Designing a minibinder against a Herbiconiux gluconate 2-dehydrogenase subunit 3 family protein

How do you cover a surface that is both greasy and charged? On our target, a gluconate 2-dehydrogenase subunit 3 family protein from Herbiconiux, or possibly one domain of it, aromatic rings and leucines lie among arginines and glutamates. A binder has to bury the first group without stranding the charges of the second.

The target sequence is: MSGAHGGGLIGAVVDRLIPGDGHWPPGGSTVAVRFVEQAIADGGDRGAAVAAVLQGVSGLAARRGGLFAWLPVPVRDAVLGDVEAQPGWSSGFRMLYELACEGYYTDPLVEAVTRERTGFDAARPLTGMPLAPFDERLLDRVRRLPPSYRPVVR

We start from this 70-residue binder, two helices joined by a short loop: MSEEELIKKIQKIQKKHQKITKLKQAFEKLVKENDEEEDRHLYQLLVGIQLLLKDYINDLEELIKEIKKS

Here is the predicted structure of the unmutated complex.
Amino acid sequence: MSGAHGGGLIGAVVDRLIPGDGHWPPGGSTVAVRFVEQAIADGGDRGAAVAAVLQGVSGLAARRGGLFAWLPVPVRDAVLGDVEAQPGWSSGFRMLYELACEGYYTDPLVEAVTRERTGFDAARPLTGMPLAPFDERLLDRVRRLPPSYRPVVR
Amino acid sequence: MSEEELIKKIQKIQKKHQKITKLKQAFEKLVKENDEEEDRHLYQLLVGIQLLLKDYINDLEELIKEIKKS
Repeated sequence: MSGAHGGGLIGAVVDRLIPGDGHWPPGGSTVAVRFVEQAIADGGDRGAAVAAVLQGVSGLAARRGGLFAWLPVPVRDAVLGDVEAQPGWSSGFRMLYELACEGYYTDPLVEAVTRERTGFDAARPLTGMPLAPFDERLLDRVRRLPPSYRPVVR
Repeated sequence: MSEEELIKKIQKIQKKHQKITKLKQAFEKLVKENDEEEDRHLYQLLVGIQLLLKDYINDLEELIKEIKKS
């Protein structure tokens, strides 16, 4: 059961969904794990779907030789790909991914990396600011990215 | 619904609005940085914004329903 992070199944899964590099921390070391844990604890359809996906990850990991966190990286990625492809798990897998992404970018260490690279001044107040119209041309760059949660070098 | 409960719900929605605005600004700046490492983070940040926005709209709809009941 989840309740610890960094060393458990949720942390190991989130590490593959959002891998780290020299600047960006791996997802399993961030509060993203707690966002996933909280969704499961909150229950309902969202929590049940995420819990079922994680059980699926554990089951497929066992068929491939062990605990998910102990498998080689290519095997962990293959397990996640199999879960994502299963029609009964695909929407829960998407929810897990979305929760991880939301949590990741709220982590203070990730916010610090984002601030460092963008020059965004977090001290400037945003209170009372209306949302500016979204410039749809910014989506052109994202549309050219592969629709993938994993790096292409997988 | 008490005035205090209403204020708490509005404050929760305002916090989500502020977080969405901050992440949108971060997304816009990352798009302009021409750094291949950040292409993955552009997609993933947009995914996180999408979930926040969905939850923000749901919170607003629930608040409107509560106001109509009183």

Every structure and outcome here is a computer prediction, and nothing is measured at the bench. A script picks the edits, and each design is compared with the parent, meaning the best design so far.

Design 1. We begin with A26M and V31L in the first helix and N34D in the loop. Ala26 grazes the target's Thr114, Val31 rests on its Leu138 and hydrogen-bonds through the backbone to Arg141, and Asn34 just reaches that arginine. The modelled interface improves greatly, making this the parent. Met26 lies against target Tyr105 and Thr114, Leu31 extends its packing to Arg141 and Val142, and Asp34 forms a salt bridge with Arg144. Fuller nonpolar packing and charge pairing probably help, though we cannot divide the credit.

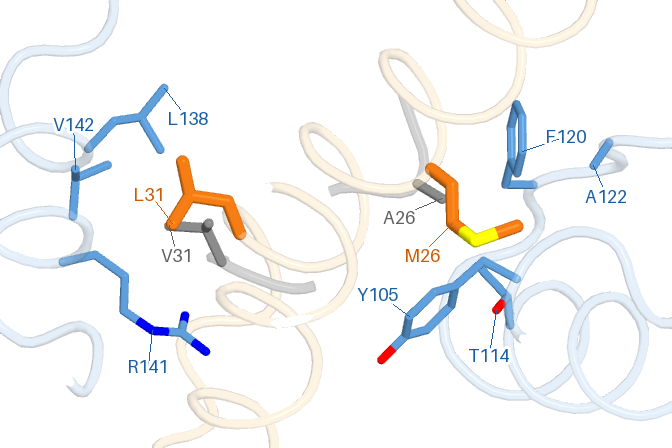
V31L and A26M, with old side chains gray, new ones orange and target residues, including Tyr105, Thr114, Leu138 and Val142, blue. The close-ups each come from a single predicted structure, whose polar contacts are dashed; a bond that most other predictions lack is treated as absent in the text.

Design 2. Next come K19R, R40M and Y43V. Lys19 brushes target Phe35. On the second helix, Arg40 hydrogen-bonds to the target's Pro19 backbone, and Tyr43 covers its Tyr97 and the loop around Pro146. Predicted binding is essentially unchanged, so the parent stays. Arg19 pairs with target Glu102, Met40 moves to Tyr149 and Arg150, and Val43 keeps loop contacts but leaves Tyr97. Gains and losses may simply cancel.

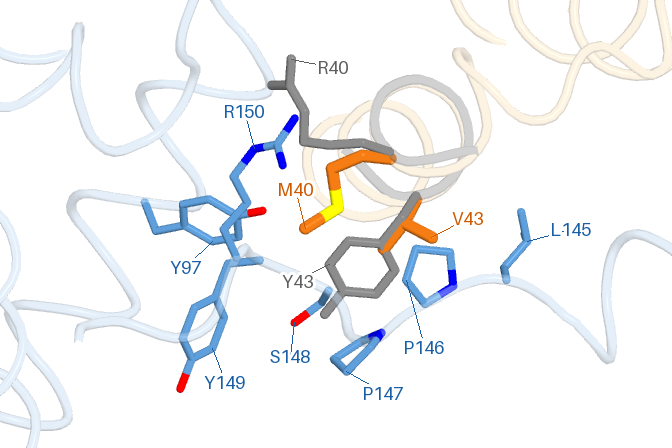
Y43V and R40M with target Tyr97 and the stretch from Leu145 to Arg150.

Design 3. Now take E33V, G48L and L52M. Glu33 sits on target Thr118, Gly48 hovers near Glu98, Cys101 and Glu102, and Leu52 leans on Glu102. The result is a large predicted loss. Leu48 does pack against those nearby residues and Tyr105, but the binder shifts, and its His41 loses a backbone hydrogen bond to Tyr105. Perhaps leucine props the helix away where glycine allows a close approach.

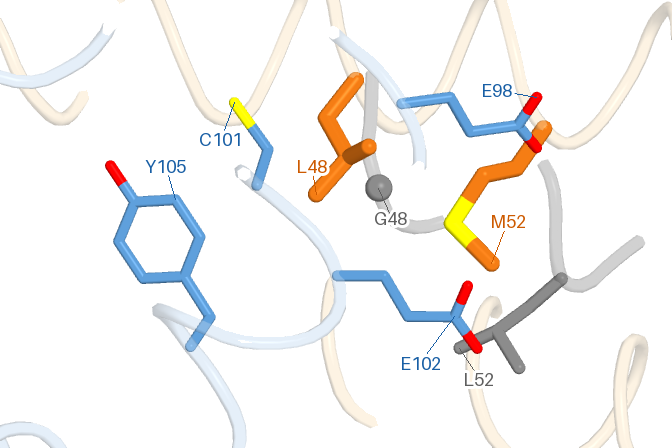
G48L and L52M beside target Glu98, Cys101, Glu102 and Tyr105.

Design 4. The edits are Q25R, L31F and R40P. Gln25 touches target Phe120, Leu31 fits against Leu138, Arg141 and Val142, and Arg40 bonds to the target's Pro19 backbone. This comes out far behind in the prediction, with no reliable placement of the binder. Proline may disturb the second helix, or phenylalanine may overfill the space that leucine occupies.

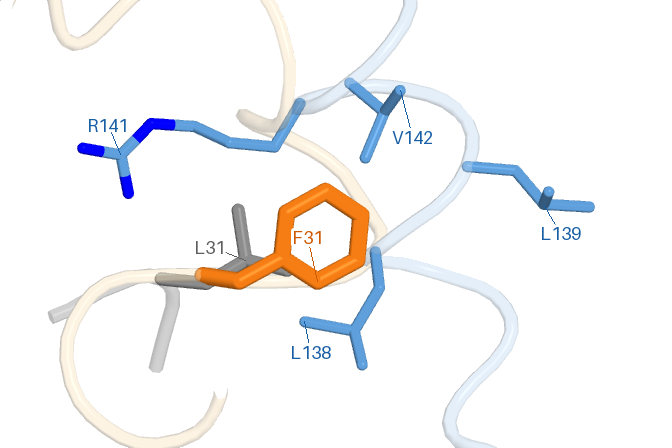
L31F, laid onto the parent's pose, with target Leu138, Leu139, Arg141 and Val142.

Design 5. L31D, E33P and D35Q cluster around the turn. Leu31 contacts the target's Leu138 patch, Glu33 its Thr118, and Asp35 forms a salt bridge with its Arg117. The modelled interface deteriorates sharply. The binder moves, Asp31 and Pro33 find no lasting partners, and Gln35 only skims Arg117. Putting a charge on a greasy patch while removing one beside an arginine is a plausible cause, as is proline at the helix end.

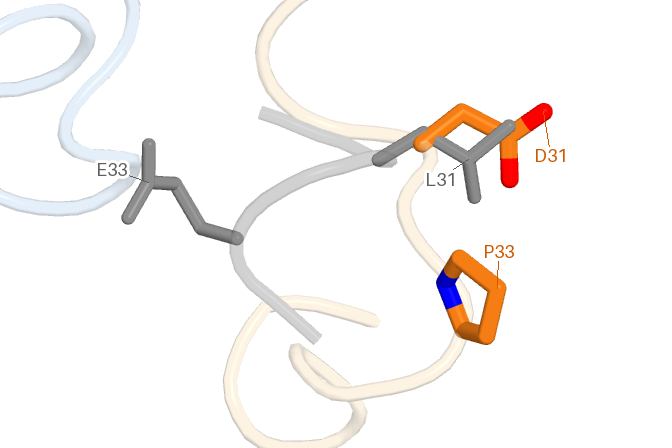
L31D and E33P, with the old binder laid onto the new pose and no target residue close enough to draw.

Design 6. Consider L30V, D35Y and L52Y. Leu30 nestles among target Trp24, Thr114 and Thr118, Asp35 pairs with Arg117, and Leu52 meets Glu102. The predicted effect is strongly negative, and no dependable pose emerges. Valine has less reach than leucine, and tyrosine cannot supply aspartate's charge, but those explanations remain guesses.

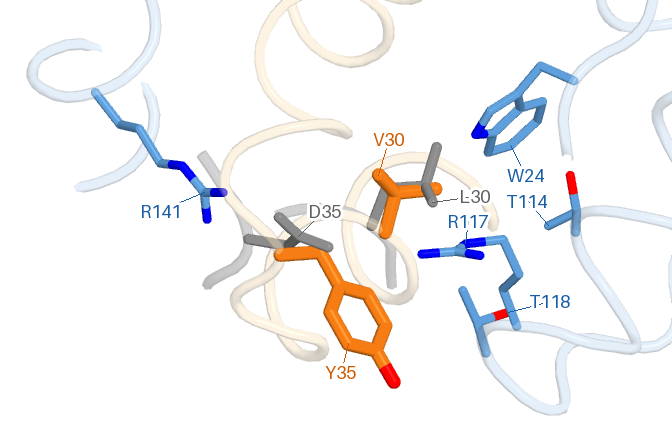
L30V and D35Y with target Trp24, Thr114, Arg117, Thr118 and Arg141.

Design 7. On the second helix we have D39Q, H41Y and L45W. Asp39 pairs with target Arg141. His41 lies against Trp24, Tyr104 and Tyr105 and hydrogen-bonds to the last, which Leu45 also touches. Predicted binding is greatly reduced, and the binder cannot be placed with confidence. Larger rings may crowd this aromatic cluster, and glutamine gives up the charge facing Arg141.

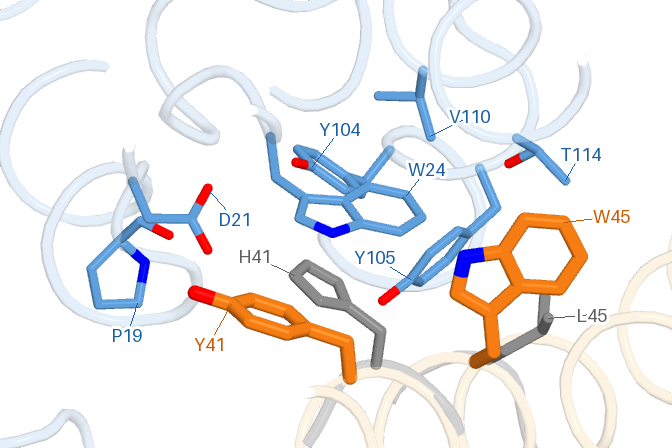
H41Y and L45W, laid onto the parent's pose, with target Trp24, Tyr104 and Tyr105.

Design 8. Further along are L45P, V47T and L51I. Leu45 contacts target Tyr105, Val47 meets Tyr97, Glu98 and Cys101, and Leu51 spans Met95, Glu98, Leu99 and Glu102. We get a large predicted loss and no trustworthy complex. Proline in mid-helix is my first suspect, since it cannot donate a backbone hydrogen bond, though threonine and isoleucine also favor helices less than leucine does.

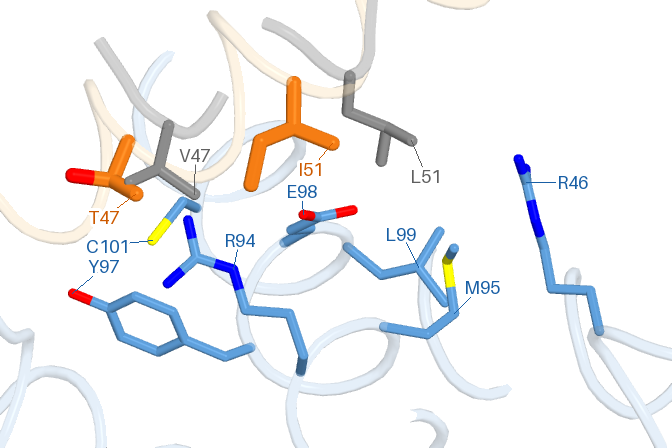
L51I and V47T, laid onto the parent's pose, with target Met95, Tyr97, Glu98, Leu99 and Cys101.

Design 9. Here is a single edit, E38L. Glu38 packs against target Trp24 and Arg117, hydrogen-bonding to the first and forming a salt bridge with the second. The design comes out ahead in the prediction and becomes the parent. Leu38 keeps the packing without the polar bonds, while the binder shifts and loosens some contacts with Arg141. A tryptophan ring and an arginine's hydrocarbon stem probably make better neighbors for leucine than for a partly buried carboxylate.

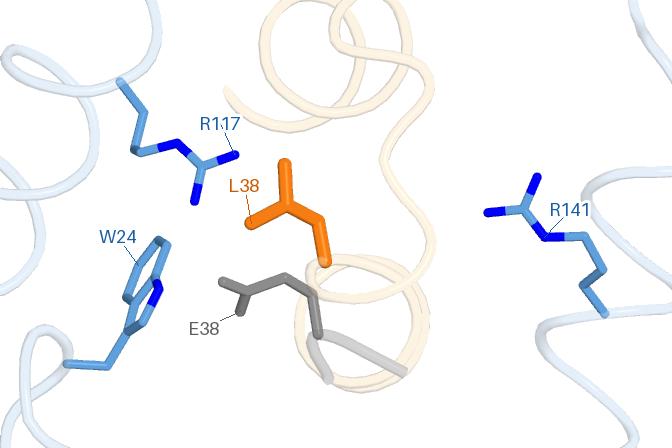
E38L with target Trp24, Arg117 and Arg141.

Design 10. This one combines K24Q, Q44M and L52A. Lys24 has no consistent partner, Gln44 sits among target Ile18, Cys101 and Tyr105, hydrogen-bonding to the tyrosine, and Leu52 touches Glu102. The predicted effect is positive, and all three edits carry forward. Gln24 reaches target Leu131, Met44 occupies glutamine's pocket without the hydrogen bond, and Ala52 still meets Glu102. Methionine plausibly suits that largely nonpolar pocket, although its contribution is not isolated.

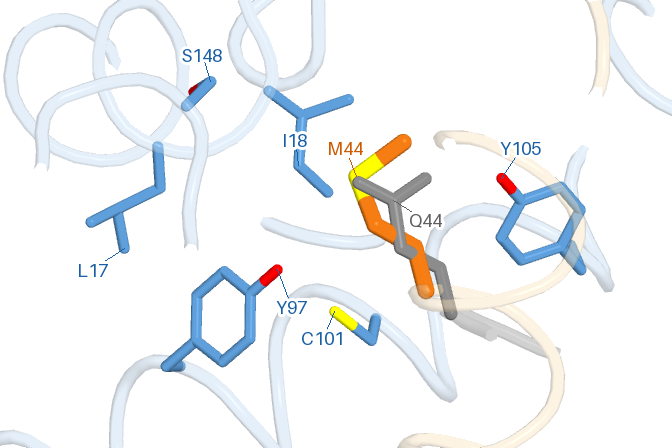
Q44M with target Leu17, Ile18, Tyr97, Cys101 and Tyr105.

Design 11. E28Q removes a charge from the first helix, where Glu28 makes only glancing contact with target Ala132. The prediction hardly moves, and we keep the parent. Gln28 touches target Leu131 and hydrogen-bonds to the Ala132 backbone. At the rim, such a bond may merely replace one to water.

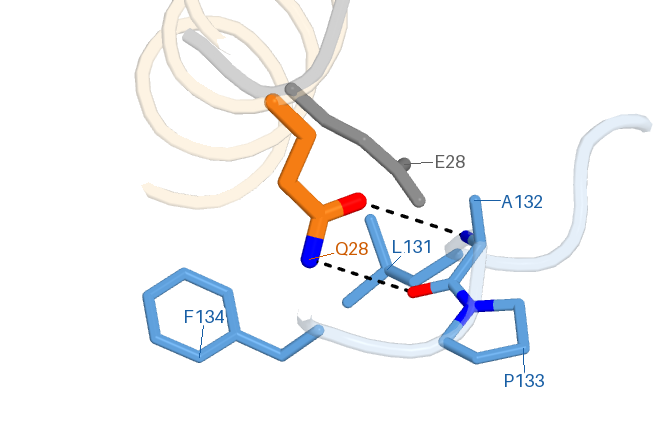
E28Q with the target stretch from Leu131 to Phe134.

Design 12. We turn to K29A, L45V and L46K. Lys29 lies on target Thr118 and Phe120, Leu45 on Tyr105, and Leu46 just brushes Leu139. Predicted binding stays about level, so these edits are left behind. Ala29 and Val45 retain the same partners, and Lys46 packs against Leu139. Apparently neither position 29 nor position 45 needs its full length here.

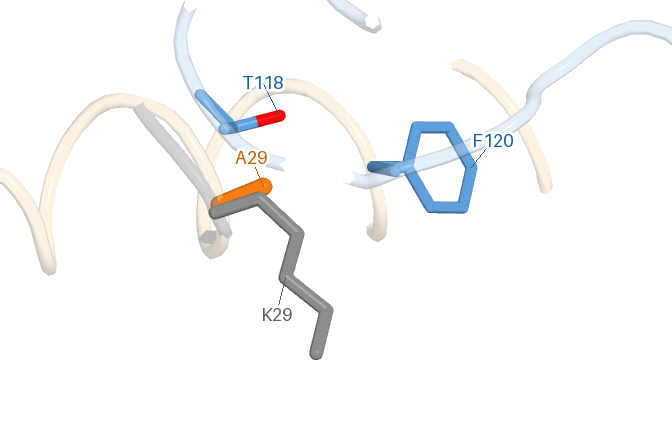
K29A with target Thr118 and Phe120.

Design 13. Next are M26R, E28Q and L42M. Met26 sits among target Tyr105, Thr114 and Phe120, Glu28 grazes Ala132, and Leu42 rests on Val142. The modelled interface deteriorates badly, leaving no credible pose. Since E28Q alone is neutral, suspicion falls on the others, especially on burying arginine's charge among aromatic rings.

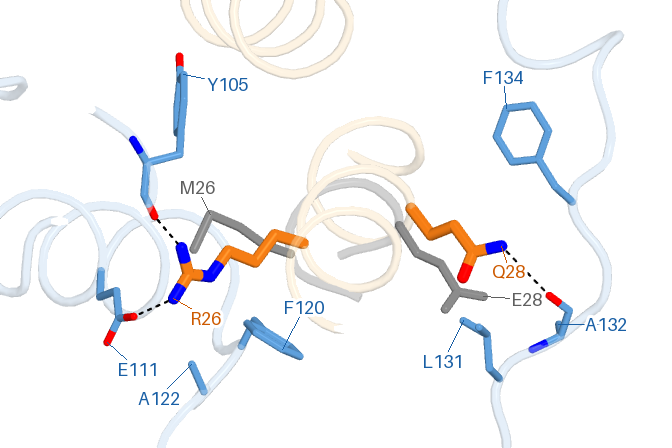
M26R and E28Q with target Tyr105, Phe120, Leu131 and Ala132.

Design 14. Now E28Q comes with L45V and V47A. Glu28 is at the edge by target Ala132, Leu45 is on Tyr105, and Val47 is against Tyr97, Glu98 and Cys101. A large predicted loss follows. Gln28 has no stable contact, Val45 keeps Tyr105, and Ala47 loses Glu98. The first two edits appear in neutral designs, so the likeliest cause is too little bulk at position 47.

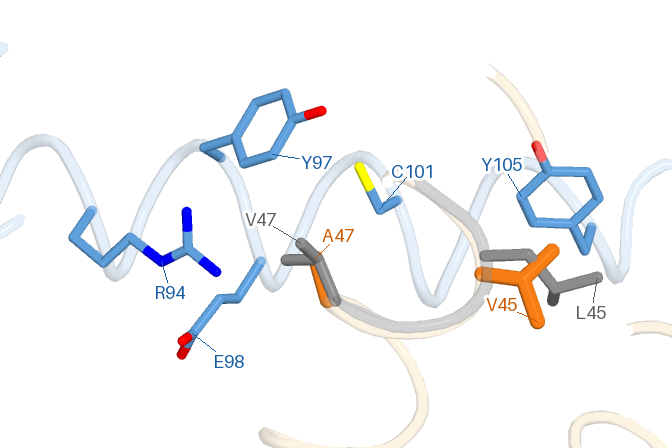
V47A and L45V with target Tyr97, Glu98, Cys101 and Tyr105.

Design 15. Take K19R, H41E and L42V. Lys19 pairs with target Glu102 and touches Thr106, His41 bonds to Tyr105 within the aromatic cluster, and Leu42 meets Val142. This falls far behind in the prediction, without a settled binding mode. K19R is tolerated in design 2, on an earlier parent, which points toward the charge introduced at 41 or the shorter side chain at 42.

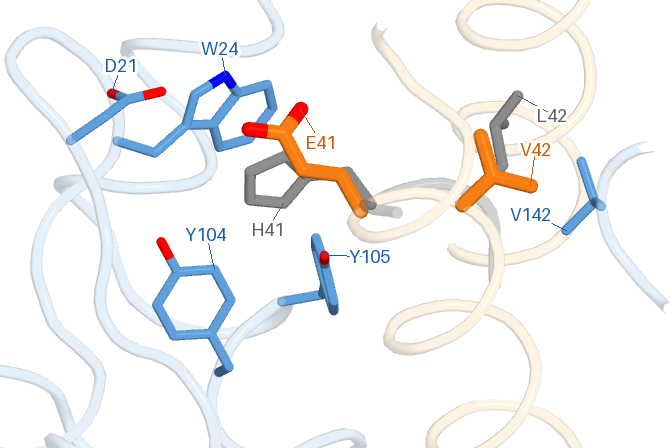
H41E and L42V, laid onto the parent's pose, with target Trp24, Tyr104, Tyr105 and Val142.

Design 16. The edits are K22L, E33P and L38M. Lys22 pairs with target Glu111 and packs on Phe120 and Ala122, Glu33 touches Thr118, and Leu38 lies against Trp24 and Arg117. Predicted binding is much reduced. Leu22 keeps the packing but not the salt bridge, Pro33 loses contact, and Met38 leaves Arg117. The binder shifts, pulling its Leu30 off target Trp24 and Thr114. Proline may distort the turn, although the lost charge pair could matter too.

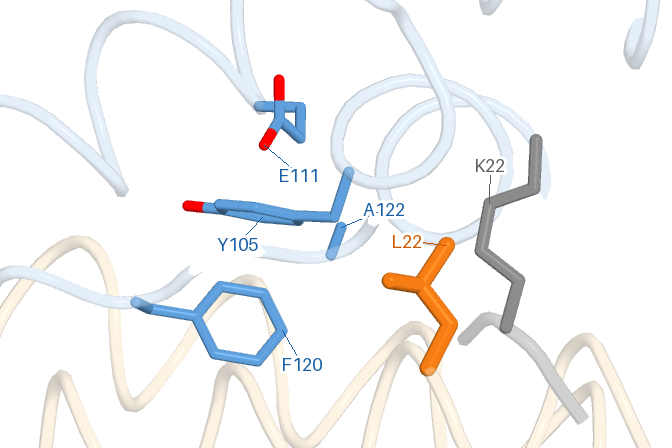
K22L with target Tyr105, Glu111, Phe120 and Ala122.

Design 17. K29Q alters only Lys29, which lies across target Thr118 and Phe120. There is no real predicted change, and the parent remains. Gln29 touches the same residues. Together with the alanine in design 12, this suggests that the charge here contributes little.

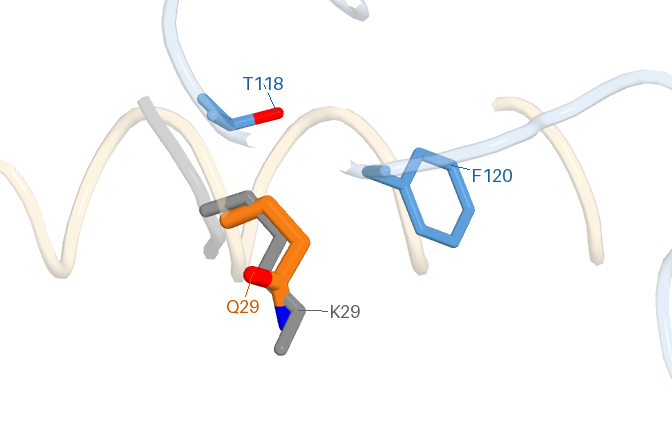
K29Q with target Thr118 and Phe120.

Design 18. Here we have K19L, R40A and L45V. Lys19 forms a salt bridge with target Glu102, Arg40 bonds to the Pro146 backbone and packs on Pro147 and Ser148, and Leu45 contacts Tyr105. The predicted effect is heavily negative. Leu19 touches Glu102 without balancing its charge, Ala40 only skims Pro151, and Val45 stays on Tyr105. Losing the charge at 19 may be costly, but the binder's Lys16 takes over the pairing, so the contacts do not fully explain this result.

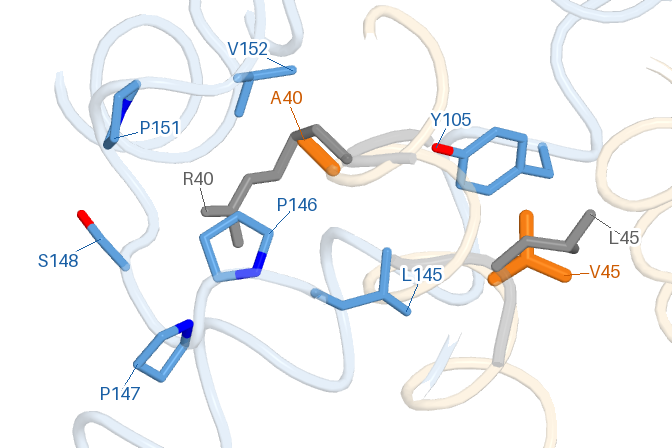
R40A and L45V with target Tyr105, Pro146, Pro147, Ser148 and Pro151.

Design 19. R40Q replaces Arg40, which holds the target loop from Pro146 to Ser148. Predicted binding is effectively unchanged, and the edit is not kept. Gln40 makes no persistent contact, so arginine's hold on that loop seems dispensable. That makes R40A a less likely explanation for design 18.

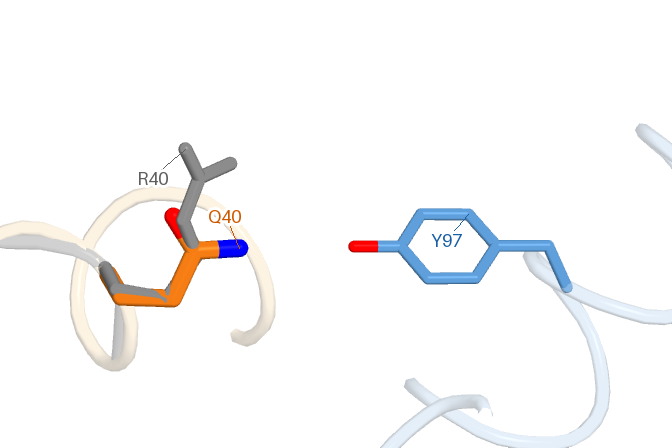
R40Q, with the old binder laid onto the new pose, and target Tyr97.

The best design overall is design 10, carrying K24Q, A26M, V31L, N34D, E38L, Q44M and L52A. Its interface is modelled with confidence, and it comes out far ahead of the start in the prediction.

Its sequence is: MSEEELIKKIQKIQKKHQKITKLQQMFEKLLKEDDEELDRHLYMLLVGIQLALKDYINDLEELIKEIKKS

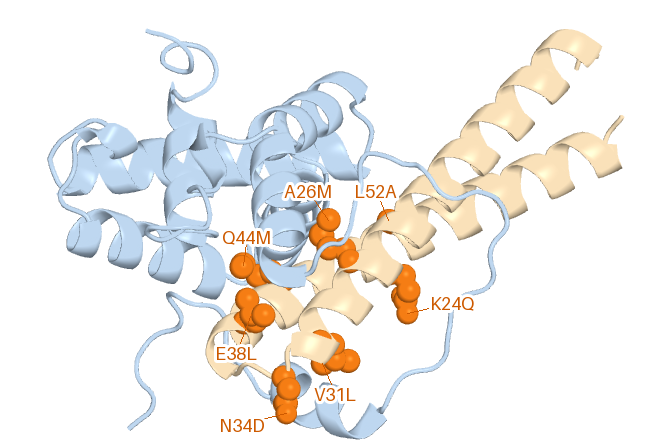
The final complex, with the target pale blue, the binder pale orange and side chains that differ from the start as orange spheres.

So what does this target want? The predictions favor a nonpolar core of moderately sized side chains. Leucine at binder position 38, against target Trp24 and Arg117, is the one gain traced to a single edit. Support from combined edits goes to methionine at 26 and 44, both touching target Tyr105, and leucine at 31, on Phe134 and Leu138. The predictions also favor keeping the binder's Leu30, His41, Leu42 and Val47, with histidine supplying hydrogen bonds inside the aromatic cluster.

Around that core, they favor complementary charges: binder aspartates at 34, 35 and 39 facing target Arg117 and Arg141, and lysines at 19 and 22 facing Glu102 and Glu111. Binder positions 28, 29 and 40 accept glutamine with little predicted effect, and 45 appears to accept valine.

What the predictions disfavor is proline in the helices, charge at 26, 31 or 41, large rings at 31, 41 or 45, extra bulk at 48 or 52, and too little at 47. These warnings come from edits made together, so each remains an inference.